The surface this nanobody covers lies around the active site of a eukaryotic thioredoxin, where a tryptophan precedes the two catalytic cysteines, and extends over the neighbouring loops. All structures and binding outcomes here are computed, with no experiment behind them.

Thioredoxin: MSVIHIKSAAEFDTYLSKGKCAVDFTAVWCGPCQFIGPKFDALSKKYTTIQFLKVDVDEVAEIAERLAISAMPTFCFFDNGQQSVSQLVGANEKELDRKLTELESS

Starting nanobody: QVQLVESGGGLVQAGGSLRLSCTASGRTGGIQRVAWFRQAPGKERDRVSAIWLKDGKIWYHDSVKGRFTISRDNAKNTVYLQMNSLKPEDTAVYYCAASALETPPEGVSRFYWGQGTQVTVSS

The two are predicted to dock like this:
């Protein structure tokens, strides 16, 4: 399953309405984001029941503002538009994997 | 904590120039990158320019290349945006944003915004 790069708030809302989503809030200038980005991509192949989305906070600032994202990377987890698993702040691959397992089981 | 204050906005005729300033205060030692964004009424916020403070790398959006210049004065904790050959399309609120490395363990960059400064370019 490929990671979807979100280009608009409308597109984001559409994906969130369709089951389980994991969202990587990221920016090009964010060093830790660049470190964990490939690991997020690899995890998308492990958790095939989850849609993996990337939101660049500079390209689609509206989404980050709505969700009060103020640190990067931040990972958010949705089940049919509801945040069923608490967000992860920081480039922690082990914790990211754990939260994805939690989302998949919920 | 990082606070950012923009200044230098105002009204200018097309073809004119303005110089915006973004002055940082607080825990400024961790700032890695400063960027300028702009947002016109009813429009999405657009990235205008950025500077990486470690290696001095600079980026410009295509719409401003050749007209805008980002620079910095480390002694004053200030980043500037020199805006030349201004067009009515450049009218917007201009925001300074900074990313700063927070204290580990997790490798986090926190994003700080200034309050914005209005730039109006009349024809």
């Amino acid at each position: 399953m490929s990671v979807i790069h979100i280009k608009s708030a409308a597109e984001f809302d559409t994906y969130l309405s369709k089951g389980k989503c994991a969202v990587d809030f990221t920016a090009v200038w964010c060093g830790p984001c660049q470190f964990i980005g490939p690991k997020f991509d690899a995890l998308s192949k492990k958790y095939t029941t989850i849609q993996f989305l990337k939101v660049d906070v500079d390209e689609v600032a509206e989404i980050a503002e709505r969700l009060a994202i103020s640190a990067m990377p931040t990972f958010c987890f949705f089940d049919n538009g509801q945040q069923s698993v608490s967000q992860l702040v920081g480039a922690n691959e082990k914790e990211l994997d754990r939260k994805l397992t939690e989302l998949e089981s919920s | 904590q990082v606070q950012l204050v923009e200044s230098g906005g105002g009204l200018v005729q097309a073809g004119g120039s303005l110089r915006l300033s973004c002055t940082a205060s607080g825990r400024t030692g961790g700032i890695q990158r400063v960027a300028w964004f702009r947002q016109a009424p009813g429009k999405e916020r657009d990235r205008v320019s950025a500077i990486w403070l470690k290696d001095g790398k600079i980026w410009y959006h295509d719409s401003v290349k050749g007209r805008f210049t980002i620079s910095r004065d480390n002694a004053k904790n200030t980043v500037y945006l020199q805006m030349n050959s201004l067009k009515p399309e450049d009218t917007a609120v201009y925001y300074c944003a900074a990313s700063a490395l927070e204290t580990p363990p997790e490798g986090v960059s926190r994003f700080y915004w200034g309050q914005g400064t209005q730039v109006t370019v009349s024809s």

Numbering is sequential along each chain, not by an antibody scheme. Mutations are in the nanobody, and their contact partners belong to the target. The parent is the best design so far.

The first candidate combines Arg33Ala in CDR1 with Ser99Leu and Gly107Asn in CDR3. The starting design has no reliable pose, so the old residues have no assignable contacts. Predicted affinity increases, and this becomes the parent. Ala33 rests against target Trp29, Leu99 against Trp29, Cys30 and Met72, and Asn107 pairs backbones with Ala91. Nonpolar cover for Trp29 plausibly helps, though no mutation is tested alone.

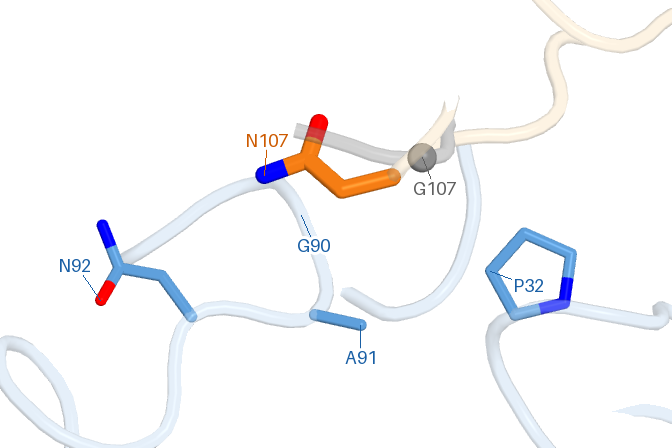
Gly107Asn near target Gly90 and Ala91, with the old side chain gray, the new one orange and target residues blue. Each close-up shows one of several predicted models, with close polar atoms joined by dashes; the text goes by what most predictions agree on, which may be fewer bonds.

Leu99Phe, Glu106Gln and Arg110His follow in CDR3. Besides Leu99's contacts, Glu106 grazes target Pro32 and Arg110 lies against Ala71. The candidate is predicted to bind much more weakly, with no dependable pose. Phenylalanine may be too bulky beside Trp29, but any of the three could be responsible.

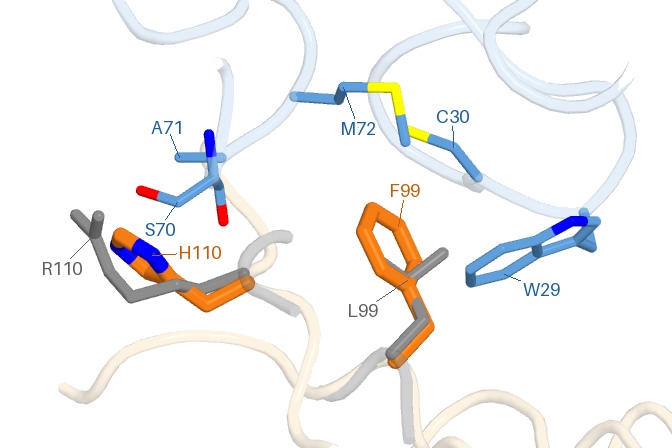
Leu99Phe and Arg110His with target Trp29, Cys30, Ala71 and Met72.

Ser109Glu alters a CDR3 residue whose backbone hydrogen-bonds to that of target Met72. The calculation favors it, and it is carried forward. Glu109 keeps that bond, adds one to the Gly31 backbone and leans on Pro32, which nanobody Leu101 releases. Nanobody Phe37 and Ala97 also meet Trp29. The longer side chain probably helps by reaching the start of the active-site helix, where a carboxylate is often welcome.

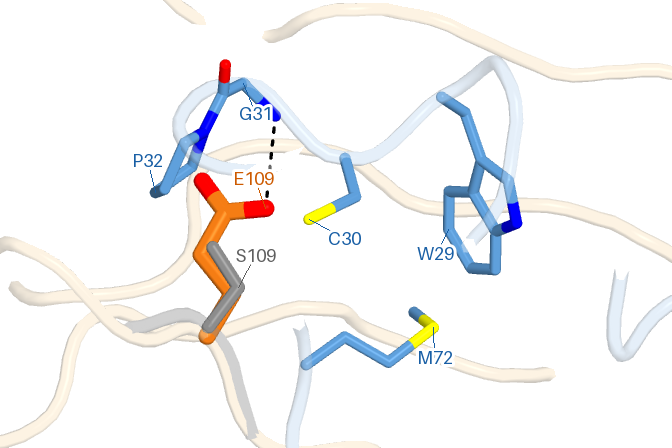
Ser109Glu with target Gly31, Pro32 and Met72.

Ala35Val enlarges a CDR1 side chain that touches target Trp29. Predicted affinity drops sharply, and the model no longer settles on a pose. There is probably no room for a branch so near the indole ring.

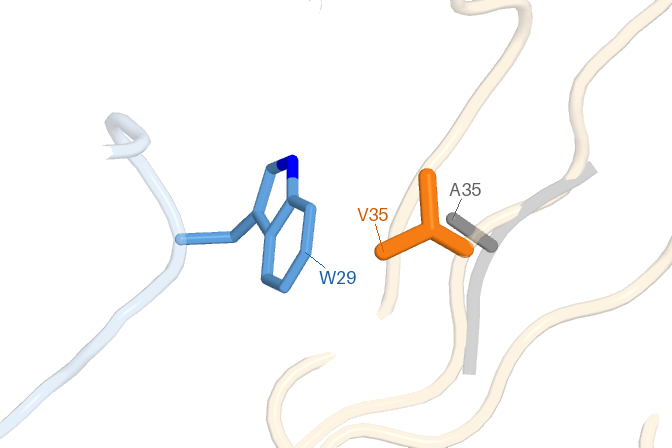
Ala35Val beside target Trp29.

Ala35Asn puts an amide at the same Trp29 contact. This too is a far poorer predicted binder, without a trustworthy pose. Polar and nonpolar replacements fare alike, which suggests that size is the constraint.

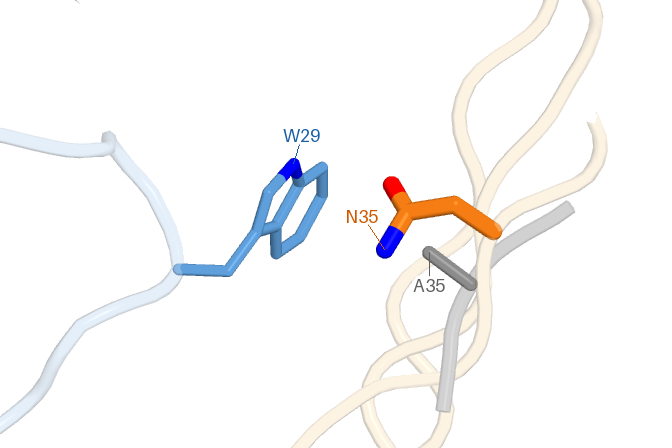
Ala35Asn beside target Trp29.

Next come Trp52Asp in CDR2, and Val108Ala and Glu109Tyr in CDR3. Trp52 lies against target Trp29, Val108 against Ala71, Met72, Val89 and Gly90, and Glu109 bonds to Gly31. The set is strongly disfavored by the calculation and cannot be placed reliably. Losing the carboxylate at 109 is one possible cause among several.

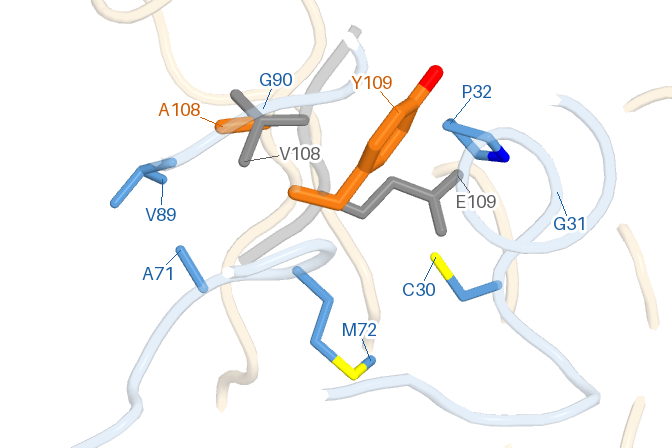
Glu109Tyr and Val108Ala with target Gly31, Pro32, Met72 and Val89.

Ala97Leu, Val108Leu and Phe111Trp enlarge three CDR3 side chains. Ala97 touches target Trp29, Val108 sits by Met72 and Val89, and Phe111 contacts Trp29, Val57 and Met72. Together they are predicted to weaken binding greatly, and the pose becomes uncertain. The combined bulk may overfill the interface.

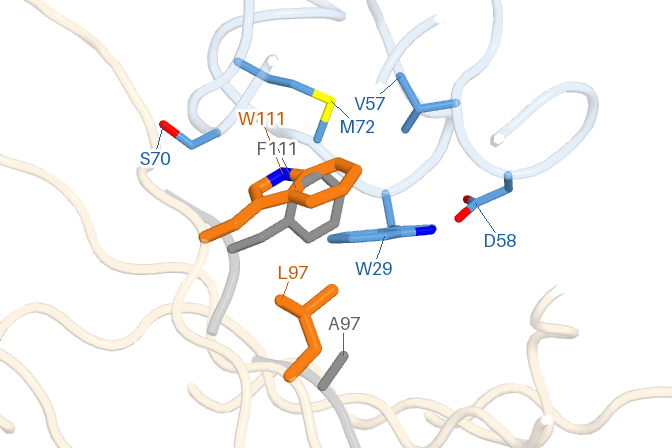
Phe111Trp and Ala97Leu with target Trp29, Val57 and Met72.

Val108Leu returns with Glu109Asp and Phe111Leu, changing residues that all touch target Met72. Predicted affinity again falls steeply, with no credible pose. Aspartate may be too short to reach Gly31, or leucine too large at 108, and the two ideas cannot be separated here.

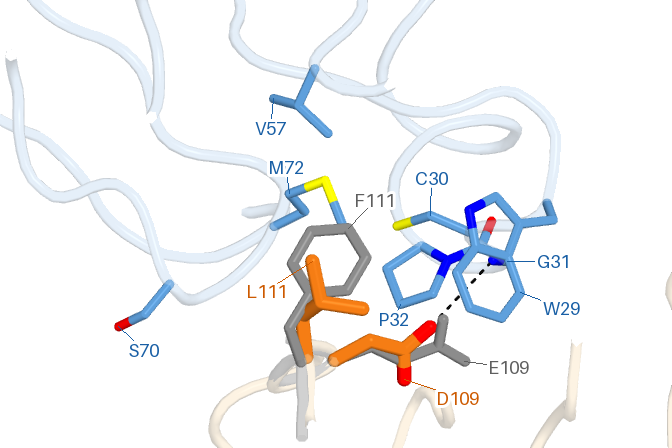
Glu109Asp and Phe111Leu with target Trp29, Gly31, Val57 and Met72.

Phe111Lys exchanges the ring that contacts target Trp29, Val57 and Met72 for a flexible, charged chain. The candidate is predicted to bind more tightly and becomes the parent. Lys111 forms a salt bridge with Asp58 and retains a backbone hydrogen bond with Ser70, although nanobody Leu99 loses touch with Met72. Pairing with the acid apparently outweighs the lost nonpolar contact.

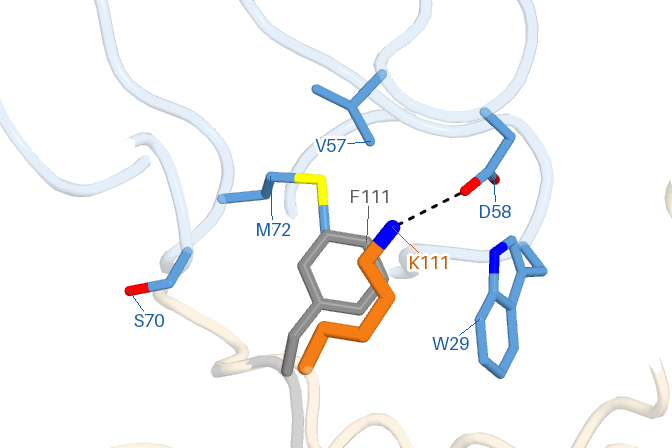
Phe111Lys with target Trp29, Asp58 and Ser70.

Leu99Phe, Asn107Met and Val108Ile are tried together. Leu99 covers target Trp29 and Cys30, Asn107 hydrogen-bonds to the Ala91 backbone, and Val108 adjoins Met72 and Val89. The result is a much poorer predicted binder whose placement is unresolved. Crowding at 99 or 108 would fit the earlier candidates, though neither is isolated.

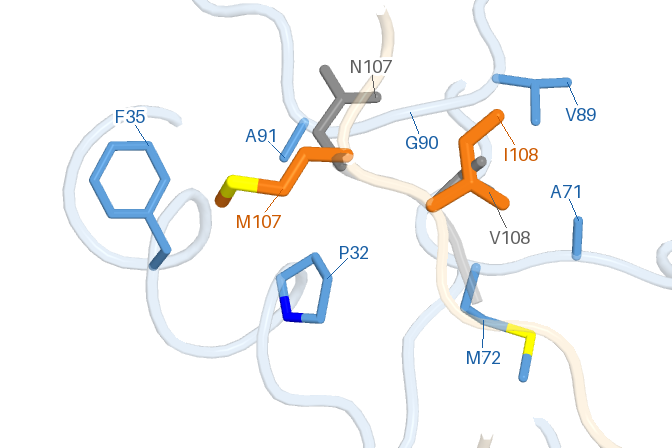
Asn107Met and Val108Ile with target Met72, Val89, Gly90 and Ala91.

Ala98Tyr places a ring at a CDR3 position that only brushes target Trp29. The calculation strongly disfavors it and finds no convincing pose. So slight a contact explains little, but tyrosine might disturb the base of the loop.

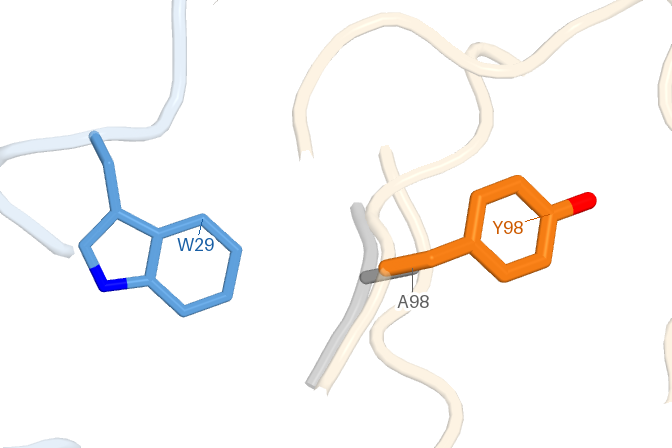
Ala98Tyr near target Trp29.

Glu109Ile makes a nonpolar residue of the one that bonds to target Gly31 and touches Cys30 and Pro32. Predicted affinity decreases greatly. Ile109 keeps the Met72 backbone pairing and adds a Trp29 contact, but the Gly31 bond is gone and the pose shifts, taking nanobody Ala33, Ala35 and Phe37 off Trp29. The glutamate seems to help hold the whole nanobody in register.

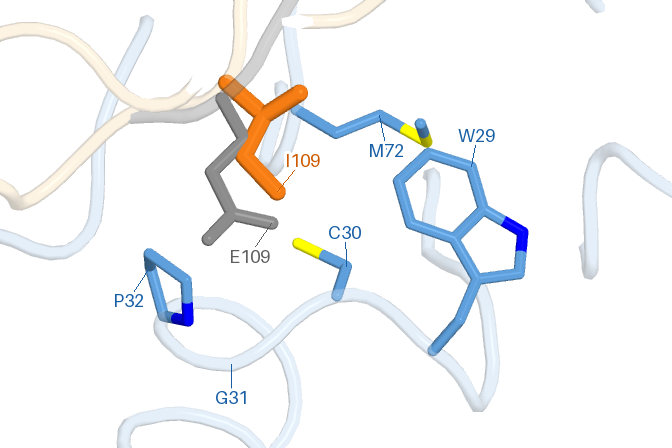
Glu109Ile with target Trp29, Cys30, Gly31 and Pro32.

Arg110Glu reverses the charge of a residue that now hydrogen-bonds to target Ser70. It is predicted to weaken binding severely, leaving no reliable pose. Loss of the hydrogen-bond donor may matter, as may extra negative charge near an acidic part of the target.

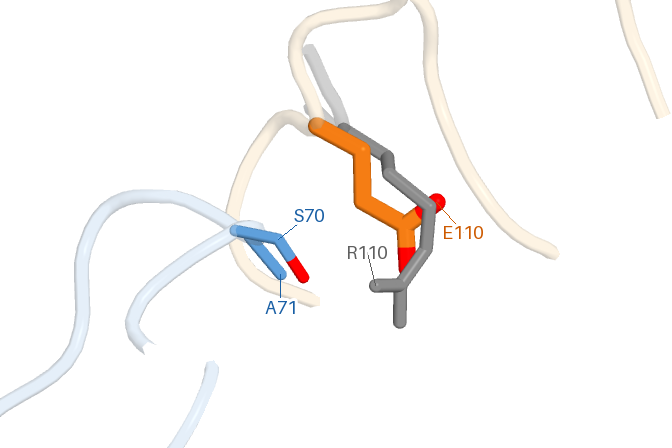
Arg110Glu, laid onto the parent's pose, with target Ser70 and Ala71.

Ala97Gly, Asn107Met and Glu109Ala change residues that contact target Trp29, Ala91 and Gly31, respectively. This candidate is predicted to bind far more weakly. Gly97 makes no lasting contact, while Met107 reaches Phe35. Positions 107 and 109 keep their backbone pairings but lose their other hydrogen bonds, so the main chain alone may not suffice.

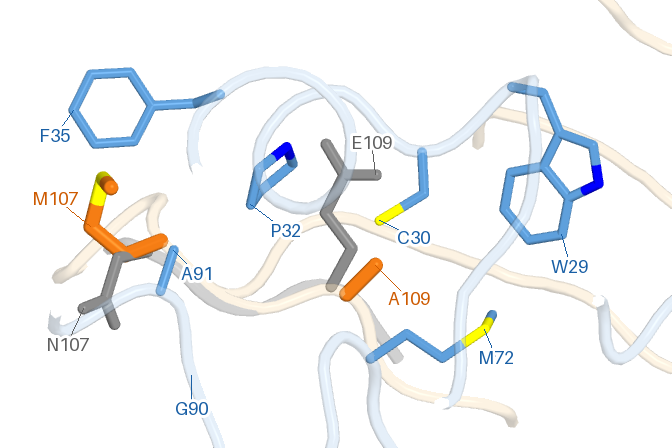
Asn107Met and Glu109Ala with target Pro32, Phe35, Met72 and Ala91.

Val108Ala, on its own this time, trims the side chain lying against target Ala71, Met72, Val89 and Gly90. It is a better predicted binder and takes over as parent. Ala108 touches these residues only lightly, nanobody Pro105 gains contact with Val89, and Lys111 loses its backbone bond to Ser70. A smaller residue may let the loop settle more comfortably. The earlier setback with this mutation therefore probably came from its companions.

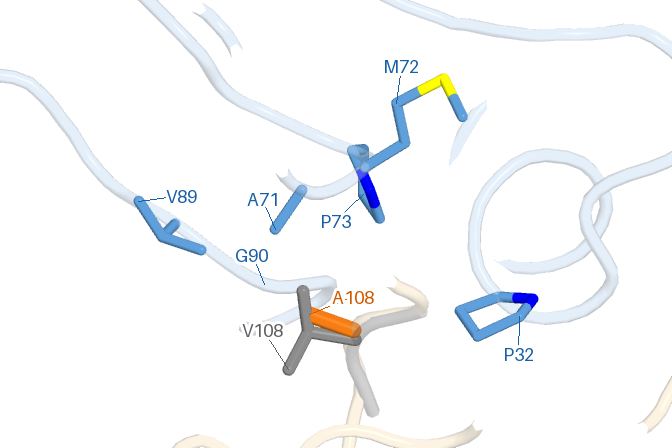
Val108Ala with target Ala71, Met72, Val89 and Gly90.

Lys54Ser and Ile58Thr change CDR2 residues with no persistent target contact, and Glu102Val changes a CDR3 residue that skims target Ala71. Predicted affinity is about the same, so the parent stays. The new residues are just as peripheral, which likely explains it, although the Pro105 contact and hydrogen bonds from Asn107 and Arg110 drop out.

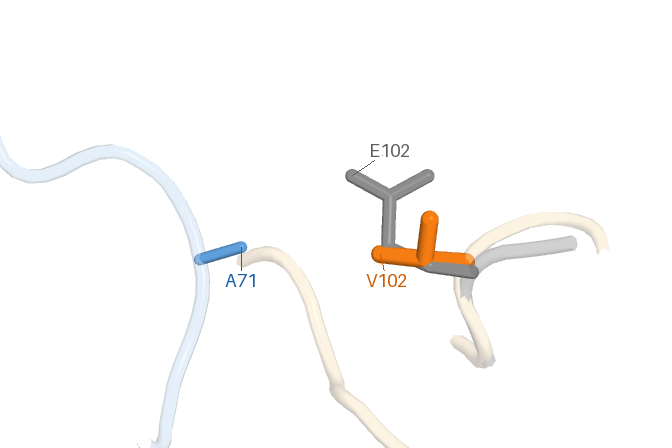
Glu102Val near target Ala71.

Trp52Glu replaces a ring that rests on target Trp29 and hydrogen-bonds to its backbone. Predicted binding hardly changes, and the parent is retained. Glu52 just grazes Val28 and Trp29, and Asn107 and Glu109 shed some contacts. Nanobody Ala50 now meets Trp29, perhaps compensating.

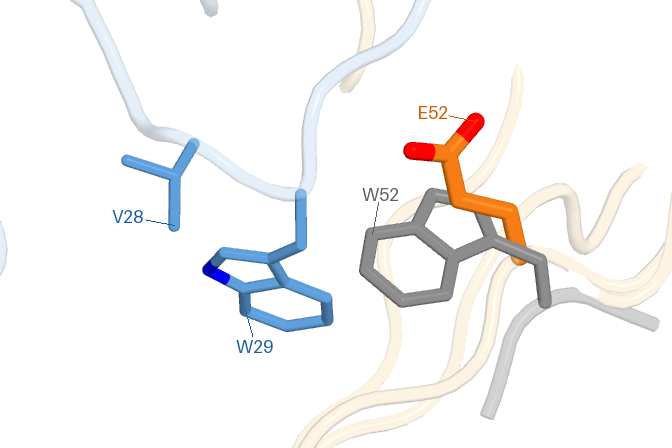
Trp52Glu with target Val28 and Trp29.

Gly29Ser alters a CDR1 position with no regular target contact. The calculation has no real preference, and the parent stands. Ser29 also stays clear of the target, probably explaining the tie, though Glu109 loses its Cys30 contact.

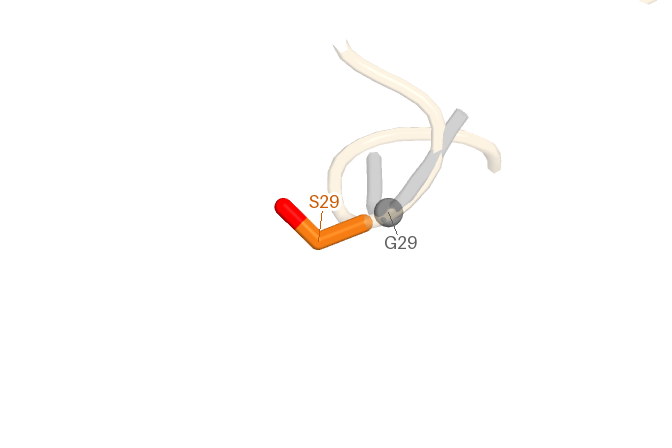
Gly29Ser, with no target residue close enough to draw.

The best design carries Arg33Ala, Ser99Leu, Gly107Asn, Val108Ala, Ser109Glu and Phe111Lys. It is a far better predicted binder than the start, with a confidently modelled interface.

Final nanobody: QVQLVESGGGLVQAGGSLRLSCTASGRTGGIQAVAWFRQAPGKERDRVSAIWLKDGKIWYHDSVKGRFTISRDNAKNTVYLQMNSLKPEDTAVYYCAALALETPPENAERKYWGQGTQVTVSS

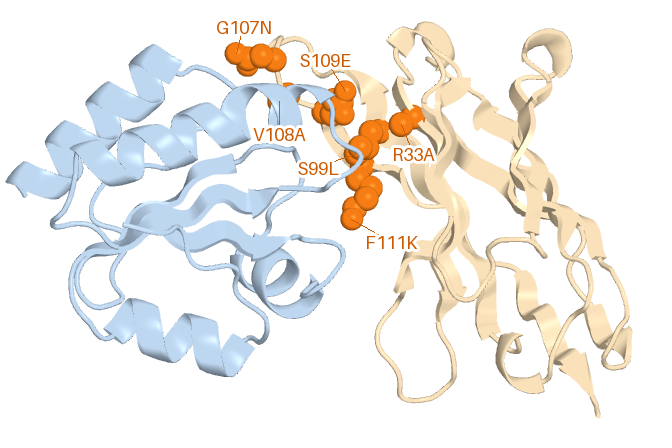
The final complex, with the target pale blue, the nanobody pale orange and side chains that differ from the start as orange spheres.

For this target, the predictions favor a snug, mostly nonpolar seat for Trp29, built from nanobody Ala33, Ala35, Phe37, Ala97 and Leu99. Trp52 joins them but appears replaceable. Positions 35 and 98 are best kept small.

Along CDR3, the favored arrangement pairs the backbones of 107 and 109 with target Ala91 and Met72, with alanine between them at 108. Glutamate at 109 reaches Gly31, and arginine at 110 bonds to Ser70. The target's acidic patch suits positive side chains, with Lys111 meeting Asp58 and framework Arg47, never varied here, bridging to Asp56, Asp58 and Glu59.

The calculations argue against added bulk around Trp29, a nonpolar residue at 109 and an acid at 110, and they show little to gain from the peripheral positions tried.